The target was a DUF86 domain-containing protein from Bacillota.

Target sequence: MKEHERNARILSSIISYCEQIDTTVRHFGKEYKIFLNNPIYRNAVSLCILQIGEQVGHLSDNFKLLHKEIPWRDIKLMRNIVAHRYGTVDHSITWDVVENDIPALEAFCRNILKKES

Starting minibinder sequence: MSEAERIAAALRRAIGEALGGLDTEYISVRHYPQNNGRRHYLFSLDPEVSPYVSRETLERFFRENGIEAIKLEEDGYLLTLDREAMERILRL

This is the structural model for those sequences.
């Protein structure tokens, strides 16, 4: 399988996890207090963020070099913040990721797939 | 510039100086919204310099300035600053 085809499948997977987060938010409610007080909600969102970070790690180095406008390292580190859930992580950080970073990443991935198709 | 952005820039400068004058282009600091009077920052080092940076020096700098730091799996830290730490960093 060629590199660009593998990267395109990875981007599609990222989009799928972003859509699962959106579905989860619609199901439980788009309010921080609901998120803060419901560990099932937080776990569902966190699993998706972990998978997004894994998928970013599978993107080729060449692809990341071609798209330096995206903060790939920051996206991978966001996964590490979420993975630290049993410690001292402020859930407001995860919520900010849900509200701001996830929609932006999804839009970027869709735009790349549209241009490369 | 917002307060969050001013503090992020001040952190990059102060950390660079603490690391012996490391150019801030190698230092990434991203901010998150304030929560309960605290601000969170994602700090990371460029991979090209990361192996040569003393983690003890970094962690000492954080402790000395009242910055809570959680080490992440990558060469990064989640930093948390209360009002006092924010004011201290802005004055450096």
């Amino acid at each position: 399988m060629k590199e660009h085809e593998r990267n395109a499948r990875i981007l599609s997977s990222i989009i799928s996890y972003c859509e699962q987060i959106d579905t989860t938010v619609r199901h439980f409610g788009k309010e921080y207090k609901i998120f803060l007080n419901n560990p099932i909600y937080r776990n569902a969102v966190s699993l998706c963020i972990l998978q997004i970070g894994e998928q970013v790690g599978h993107l080729s180095d060449n692809f990341k070099l071609l798209h330096k406008e995206i903060p790939w390292r920051d996206i991978k580190l966001m996964r590490n913040i979420v993975a630290h859930r049993y410690g001292t992580v402020d859930h407001s950080i995860t919520w900010d990721v849900v509200e701001n970073d996830i929609p932006a990443l999804e839009a970027f991935c869709r735009n790349i797939l549209k241009k490369e198709s | 510039m917002s307060e969050a952005e001013r503090i992020a820039a001040a952190l990059r400068r102060a950390i660079g100086e603490a690391l012996g004058g490391l150019d801030t282009e190698y230092i990434s600091v991203r901010h998150y919204p304030q929560n309960n009077g605290r601000r969170h920052y994602l700090f990371s080092l460029d991979p090209e310099v990361s192996p040569y940076v003393s983690r003890e020096t970094l962690e000492r700098f954080f402790r000395e300035n009242g910055i809570e730091a959680i080490k992440l799996e990558e060469d990064g830290y989640l930093l948390t600053l209360d009002r006092e730490a924010m004011e201290r960093i802005l004055r450096l």

All structures and effects on binding described here came from computational prediction, and none was measured at the bench.

The first variant changed the binder's tyrosine 32 to glycine, asparagine 35 to aspartate and serine 44 to threonine, and it underperformed the starting design in silico. Tyr32 had rested against the target's Ile81, Ile93 and Asp96, Asn35 had hydrogen-bonded to its Asp90, and Ser44 had touched its Arg73. Afterward the binder could not be placed reliably. Losing the ring, or putting an acid beside an acid, could have been responsible. The start remained the working design.

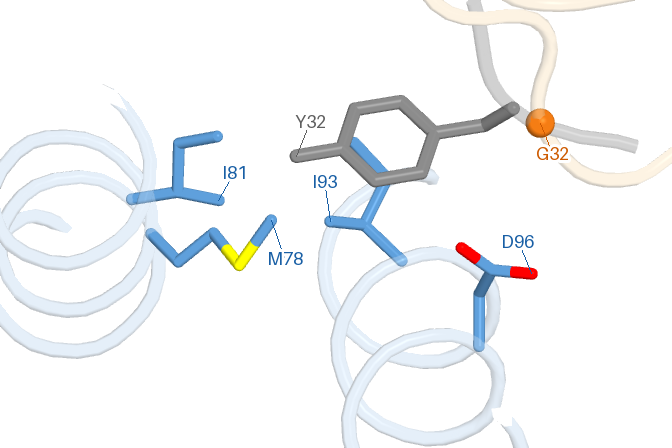
Tyrosine 32 to glycine near target Met78, Ile81, Ile93 and Asp96, with the old side chain gray, the new orange and the target's residues blue. Here and below, any dashes link polar atoms that lie close in one sampled model; a bond that most other predictions lack is treated as absent in the text.

Changing arginine 30 to tyrosine, on the binder's first strand, was predicted to diminish binding. The arginine had formed salt bridges with the target's Asp96 and Asp101, and without it no dependable complex emerged. This acidic patch probably favored a positive partner over a neutral ring.

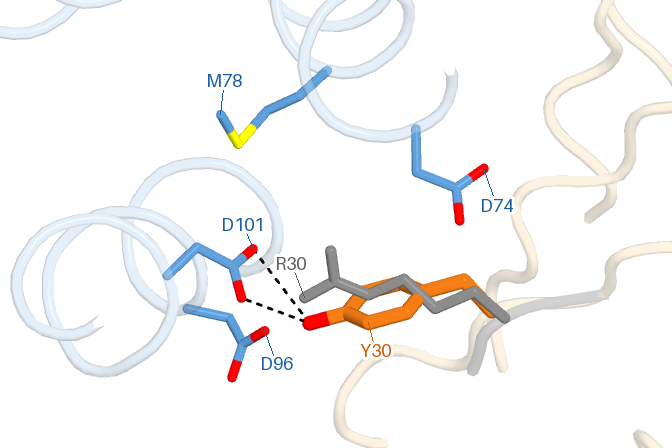
Arginine 30 to tyrosine, with target Asp74, Met78, Asp96 and Asp101.

On the second strand, leucine 42 to isoleucine was expected to hurt binding. The leucine had lain against the target's Asp74 and Leu77, whereas the variant's docking was uncertain. With both side chains similarly sized and hydrophobic, the contacts offered no clear explanation.

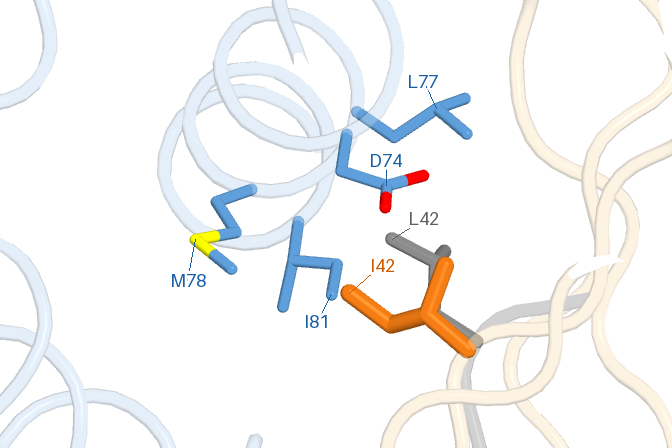
Leucine 42 to isoleucine, with target Asp74, Leu77, Met78 and Ile81.

The next variant combined isoleucine 7 to valine, proline 33 to glycine and glycine 76 to alanine, and was predicted to boost binding. Where the binder's Pro33 had leaned on target Asp96, Gly33 made a backbone hydrogen bond to it, plausibly because glycine has the amide hydrogen that proline lacks. Ala76, on the fourth strand, set a methyl group against target Leu77, while position 7 stayed outside the interface.

The binder's Arg30 also traded target Asp96 for Asp74 and Pro71, its Tyr32 shifted from target Ile93 to Asp74, and its Asn35 released target Asp90. No single replacement could claim the gain, and all three entered the working design.

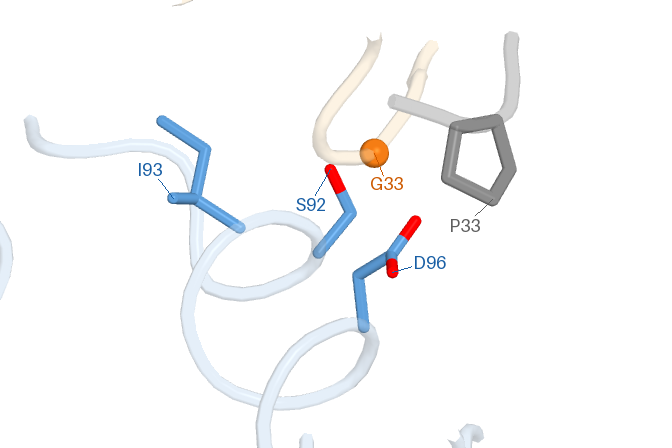
Proline 33 to glycine, with target Ser92, Ile93 and Asp96.

Together, glutamine 34 to glutamate, lysine 71 to proline and aspartate 75 to isoleucine underperformed in silico. Binder position 34 kept its backbone hydrogen bond to target Ser92, and position 71 remained peripheral. However, the loop residue Ile75 could not keep aspartate's salt bridge to target Arg73, and binder Tyr32 lost its packing against target Asp74. The missing charge pair, or a proline within a strand, may have mattered.

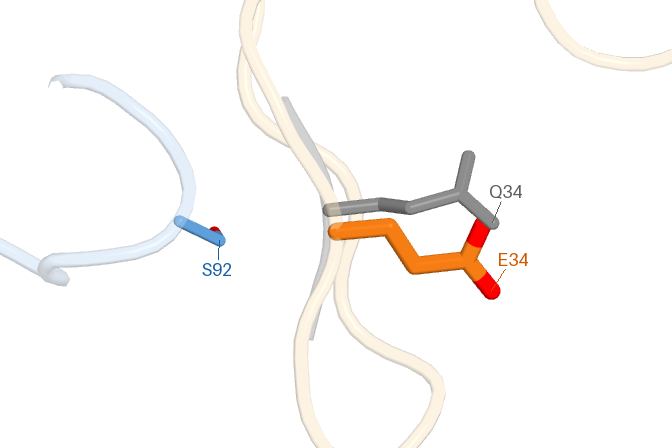
Glutamine 34 to glutamate, beside target Ser92.

A variant carrying arginine 30 to tyrosine, tyrosine 32 to lysine and leucine 72 to tyrosine was predicted to diminish binding. The binder's Lys32 paired with target Asp96 and Asp101, and its Tyr72 met target Asn80 in place of Leu77. New hydrogen bonds appeared elsewhere, but apparently did not offset the losses, which included the salt bridges of binder Arg30 and the backbone bond of binder Gly33.

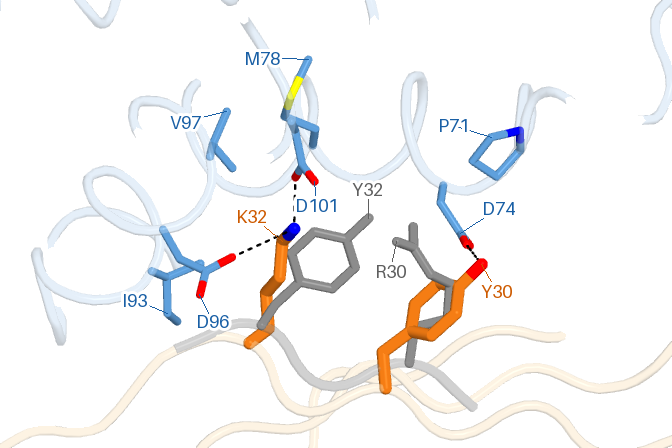
Tyrosine 32 to lysine and arginine 30 to tyrosine, with target residues including Asp74, Asp96 and Asp101.

Combining serine 44 to alanine, lysine 71 to tyrosine and leucine 72 to phenylalanine was expected to hurt binding severely. The binder's Ser44 and Lys71 had only grazed the target, while its Leu72 had nestled against target Leu77, Ile81 and Tyr86. No trustworthy arrangement was found afterward. Neighboring rings may have crowded the third strand, though the replacements were not tested separately.

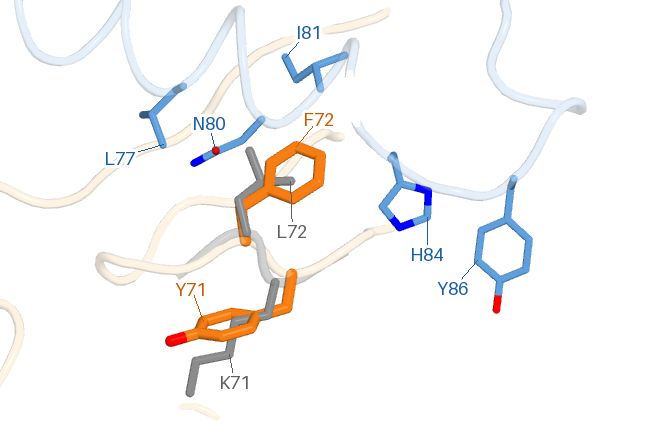
Leucine 72 to phenylalanine and lysine 71 to tyrosine, with target Leu77, Asn80, Ile81, His84 and Tyr86.

Leucine 78 to tyrosine, on the fourth strand, underperformed by a wide margin in silico. The leucine had sat against the target's Ile81 and Ile93, and the variant had no well-defined binding position. A large ring with a polar tip seemed a poor match for that hydrophobic surface.

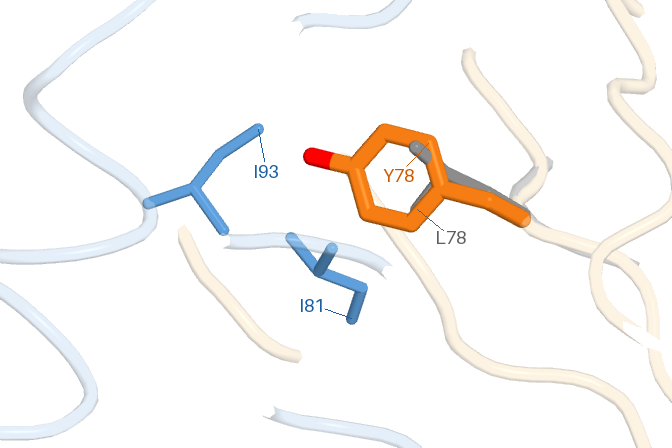
Leucine 78 to tyrosine, with target Ile81 and Ile93.

Next came histidine 40 to threonine, isoleucine 70 to valine and leucine 72 to methionine, jointly predicted to diminish binding sharply. The binder's Thr40 still touched target Ile93 but lacked histidine's hydrogen bond to target Asp90. Its Val70 and Met72 exchanged contact with target Tyr86 for His84, only faintly in valine's case, and its Arg30 lost target Pro71 and Asp74. The lost polar contacts were plausible causes, but none was isolated.

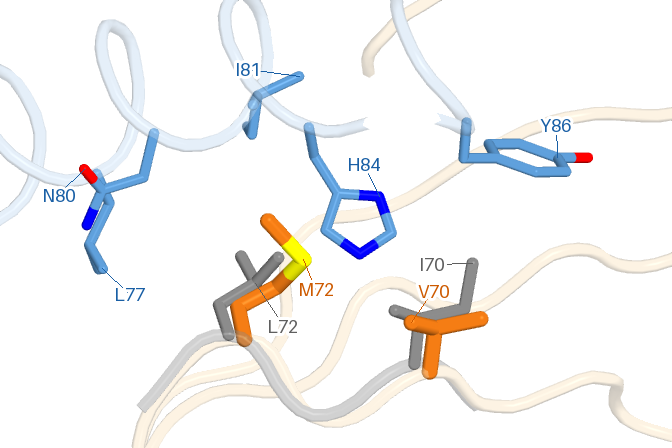
Leucine 72 to methionine and isoleucine 70 to valine, with target Leu77, Asn80, Ile81, His84 and Tyr86.

On its own, leucine 72 to glutamine was expected to hurt binding. Glutamine retained target Ile81 but gave up Leu77 and Tyr86, and binder Leu78 slipped off target Ile93. Although binder Asp75 gained a backbone hydrogen bond with target Arg73, a polar amide probably sat poorly in these largely nonpolar surroundings.

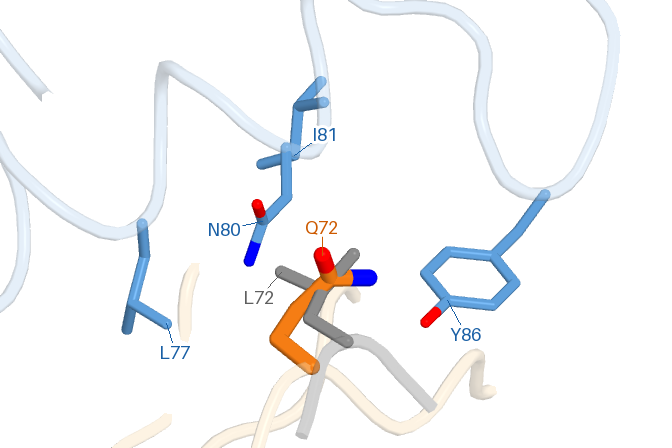
Leucine 72 to glutamine, with target Leu77, Asn80, Ile81 and Tyr86.

Leucine 42 to isoleucine, now made in the updated working design, left predicted binding about unchanged. Isoleucine kept target Asp74 and swapped Leu77 and Met78 for Ile81, while binder Tyr32 lost its hydrogen bond to target Asp101. The replacement was not kept. Since it had fared worse in the starting design, its effect seemed to depend on the surrounding sequence.

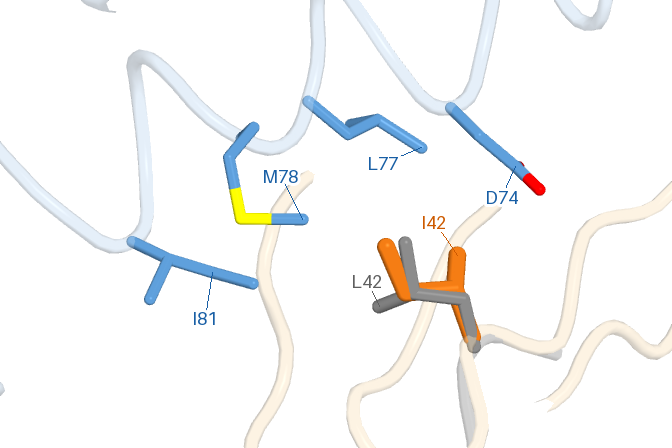
Leucine 42 to isoleucine, among target Asp74, Leu77, Met78 and Ile81.

Leucine 72 to valine outperformed the working design in silico and was carried forward. Valine touched only target Ile81, but its neighbors rearranged: binder Ile70 moved from target Tyr86 to Arg85, binder Lys71 gained a backbone hydrogen bond with that arginine, and binder Pro47 reached target Arg73, which lost its salt bridge to binder Glu73. A compact, nonpolar residue well suited to strands may have let this edge settle in a way that glutamine had not.

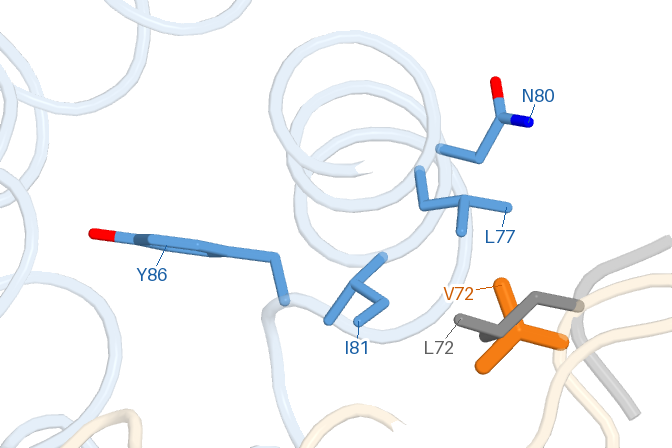
Leucine 72 to valine, with target Leu77, Asn80, Ile81 and Tyr86.

In the binder's second helix, arginine 55 to methionine was expected to help binding, and it joined the working design. Neither side chain made lasting contact with the target. Elsewhere, binder Val72 picked up target Leu77, and binder Glu73 recovered its salt bridge to target Arg73 as binder Pro47 withdrew. Any effect was presumably indirect, and the contacts did not reveal its cause.

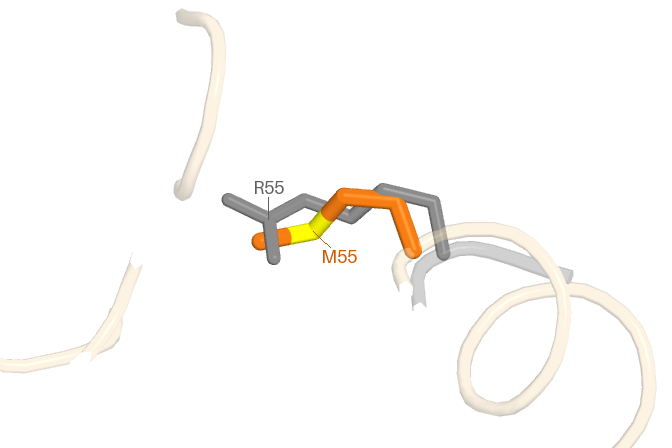
Arginine 55 to methionine, with no target residue near enough to draw.

Leucine 78 to methionine was predicted to diminish binding greatly. Methionine reached target Ile81 as well as Ile93, but binder Tyr32 lost its hydrogen bond and packing with target Asp74, bonding to Asp101 instead. Touching more residues was therefore no guarantee of improvement. Taken with the tyrosine result, this suggested that position 78 favored leucine's particular shape.

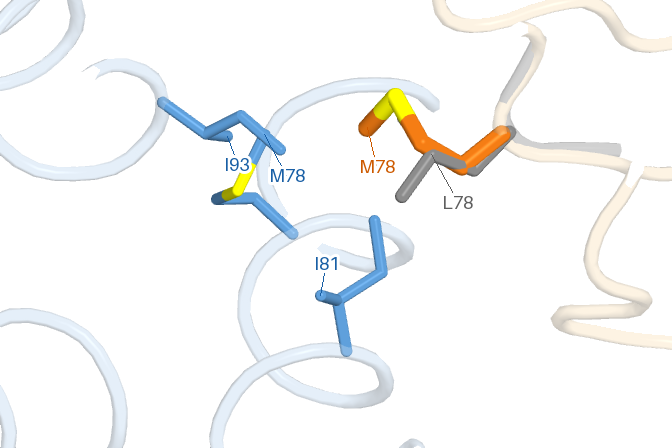
Binder leucine 78 to methionine, with the target's Met78, Ile81 and Ile93.

The variant with tyrosine 32 to lysine, serine 44 to threonine and aspartate 46 to glutamate underperformed badly in silico. The binder's Tyr32 had hydrogen-bonded to target Asp74 and lain against Met78 and Val97. Lysine kept target Met78 and formed salt bridges with Asp96 and Asp101, but binder Gly33 lost its backbone bond. The binder's Thr44 pressed on target Arg73 and its Glu46 made no steady contact, leaving lysine the likeliest, though unproven, cause.

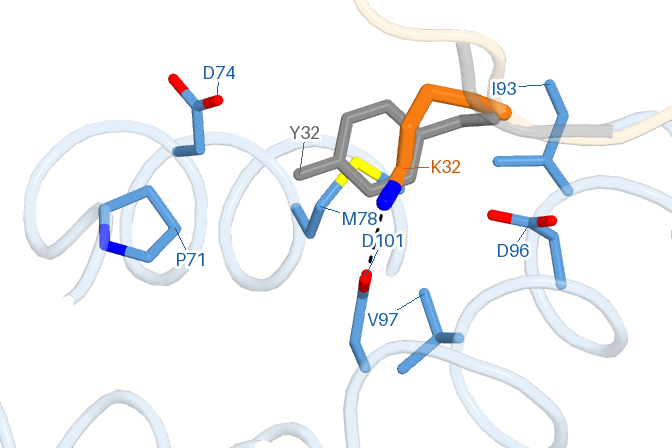
Tyrosine 32 to lysine, with target residues including Asp74, Met78, Asp96 and Asp101.

Tyrosine 32 to arginine, made alone, was expected to hurt binding substantially. Like lysine, arginine touched target Met78 and paired with Asp96 and Asp101. Again binder Gly33 lost its bond to target Asp96, and binder Arg30 left target Pro71. Added salt bridges apparently could not make up for the ring and the neighboring contacts it supported.

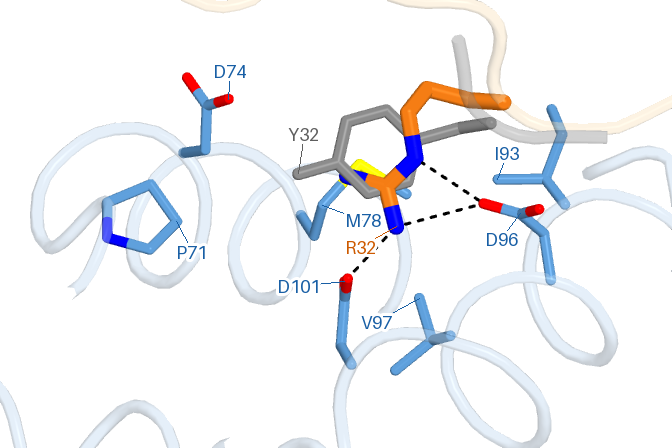
Tyrosine 32 to arginine, with target residues including Pro71, Met78, Asp96 and Asp101.

Changing tyrosine 32 to isoleucine was predicted to diminish binding markedly. Isoleucine met the target's Met78 and Ile93 but had no hydroxyl for its Asp74, and the same contacts of binder Arg30 and Gly33 disappeared. Hydrophobicity alone thus seemed as insufficient as charge.

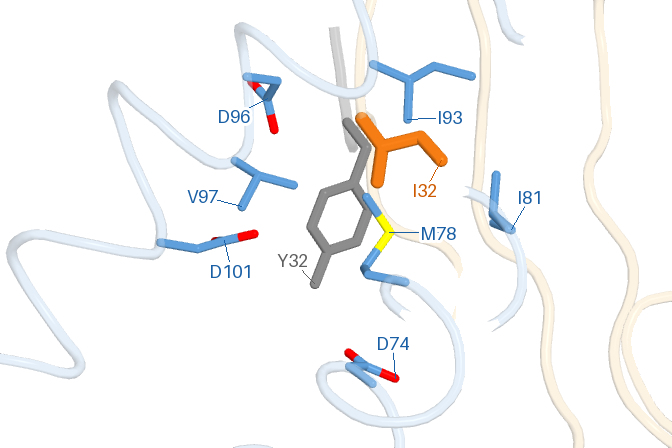
Tyrosine 32 to isoleucine, with target residues including Asp74, Met78, Ile93 and Val97.

Leucine 45 to glutamine, on the second strand, strongly underperformed in silico. The leucine's backbone hydrogen bond with target Arg73 gave way to a glancing contact, and binder Tyr32 switched from target Asp74 to Asp101. The leucine side chain may have been holding the strand in position from within the binder.

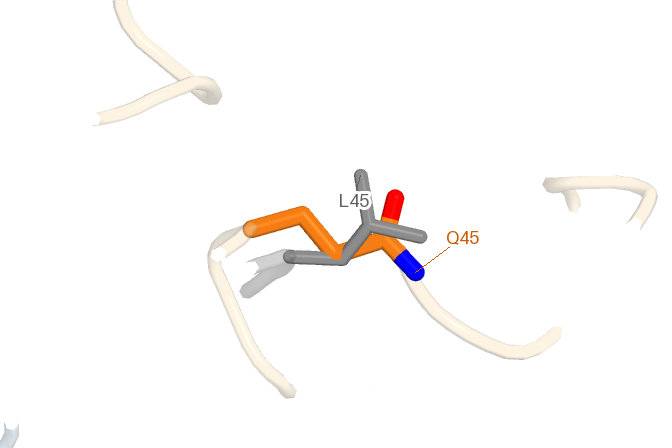
Leucine 45 to glutamine, with no target residue close enough to show.

The best design overall carried isoleucine 7 to valine, proline 33 to glycine, arginine 55 to methionine, leucine 72 to valine and glycine 76 to alanine. It far outperformed the start in silico, and its interface was predicted with confidence.

Final sequence: MSEAERVAAALRRAIGEALGGLDTEYISVRHYGQNNGRRHYLFSLDPEVSPYVSMETLERFFRENGIEAIKVEEDAYLLTLDREAMERILRL

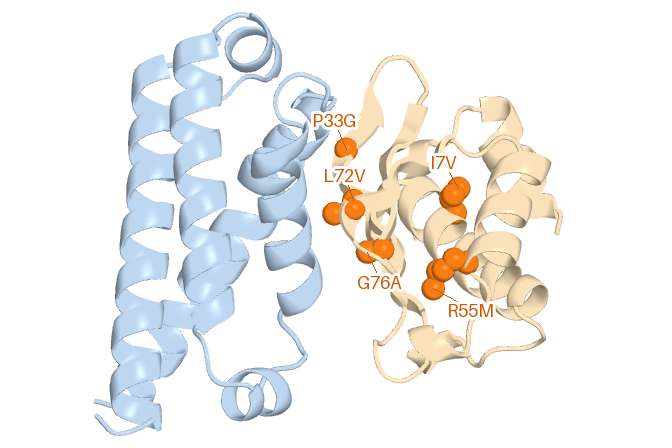
The whole final complex, with the target pale blue, the binder pale orange and side chains that differ from the start as orange spheres.

The predictions favored a binder whose strands covered the target's hydrophobic Leu77, Met78, Ile81 and Ile93 while satisfying the charges around them. On the first strand, that meant Arg30 for target Asp74 and Asp101, and Tyr32, offering both a ring and a hydroxyl. They also favored leucine at binder positions 45 and 78, and a small nonpolar valine at 72. Less directly supported were the binder's Gly33 bonding to target Asp96, its His40 bonding to target Asp90, its Leu42 and Ala76 against target Leu77, and its acidic Glu73 and Asp75 facing target Arg73. The binder's Met55 was favored without steady contact.

The choices to avoid, by these predictions, were tyrosine in place of the charge at 30, a positive or purely aliphatic residue at 32, glutamine at 45 or 72, tyrosine or methionine at 78, and probably bulky side chains at 72. New contacts rarely paid off when they came at the expense of those made by the binder's Arg30, Tyr32 and Gly33.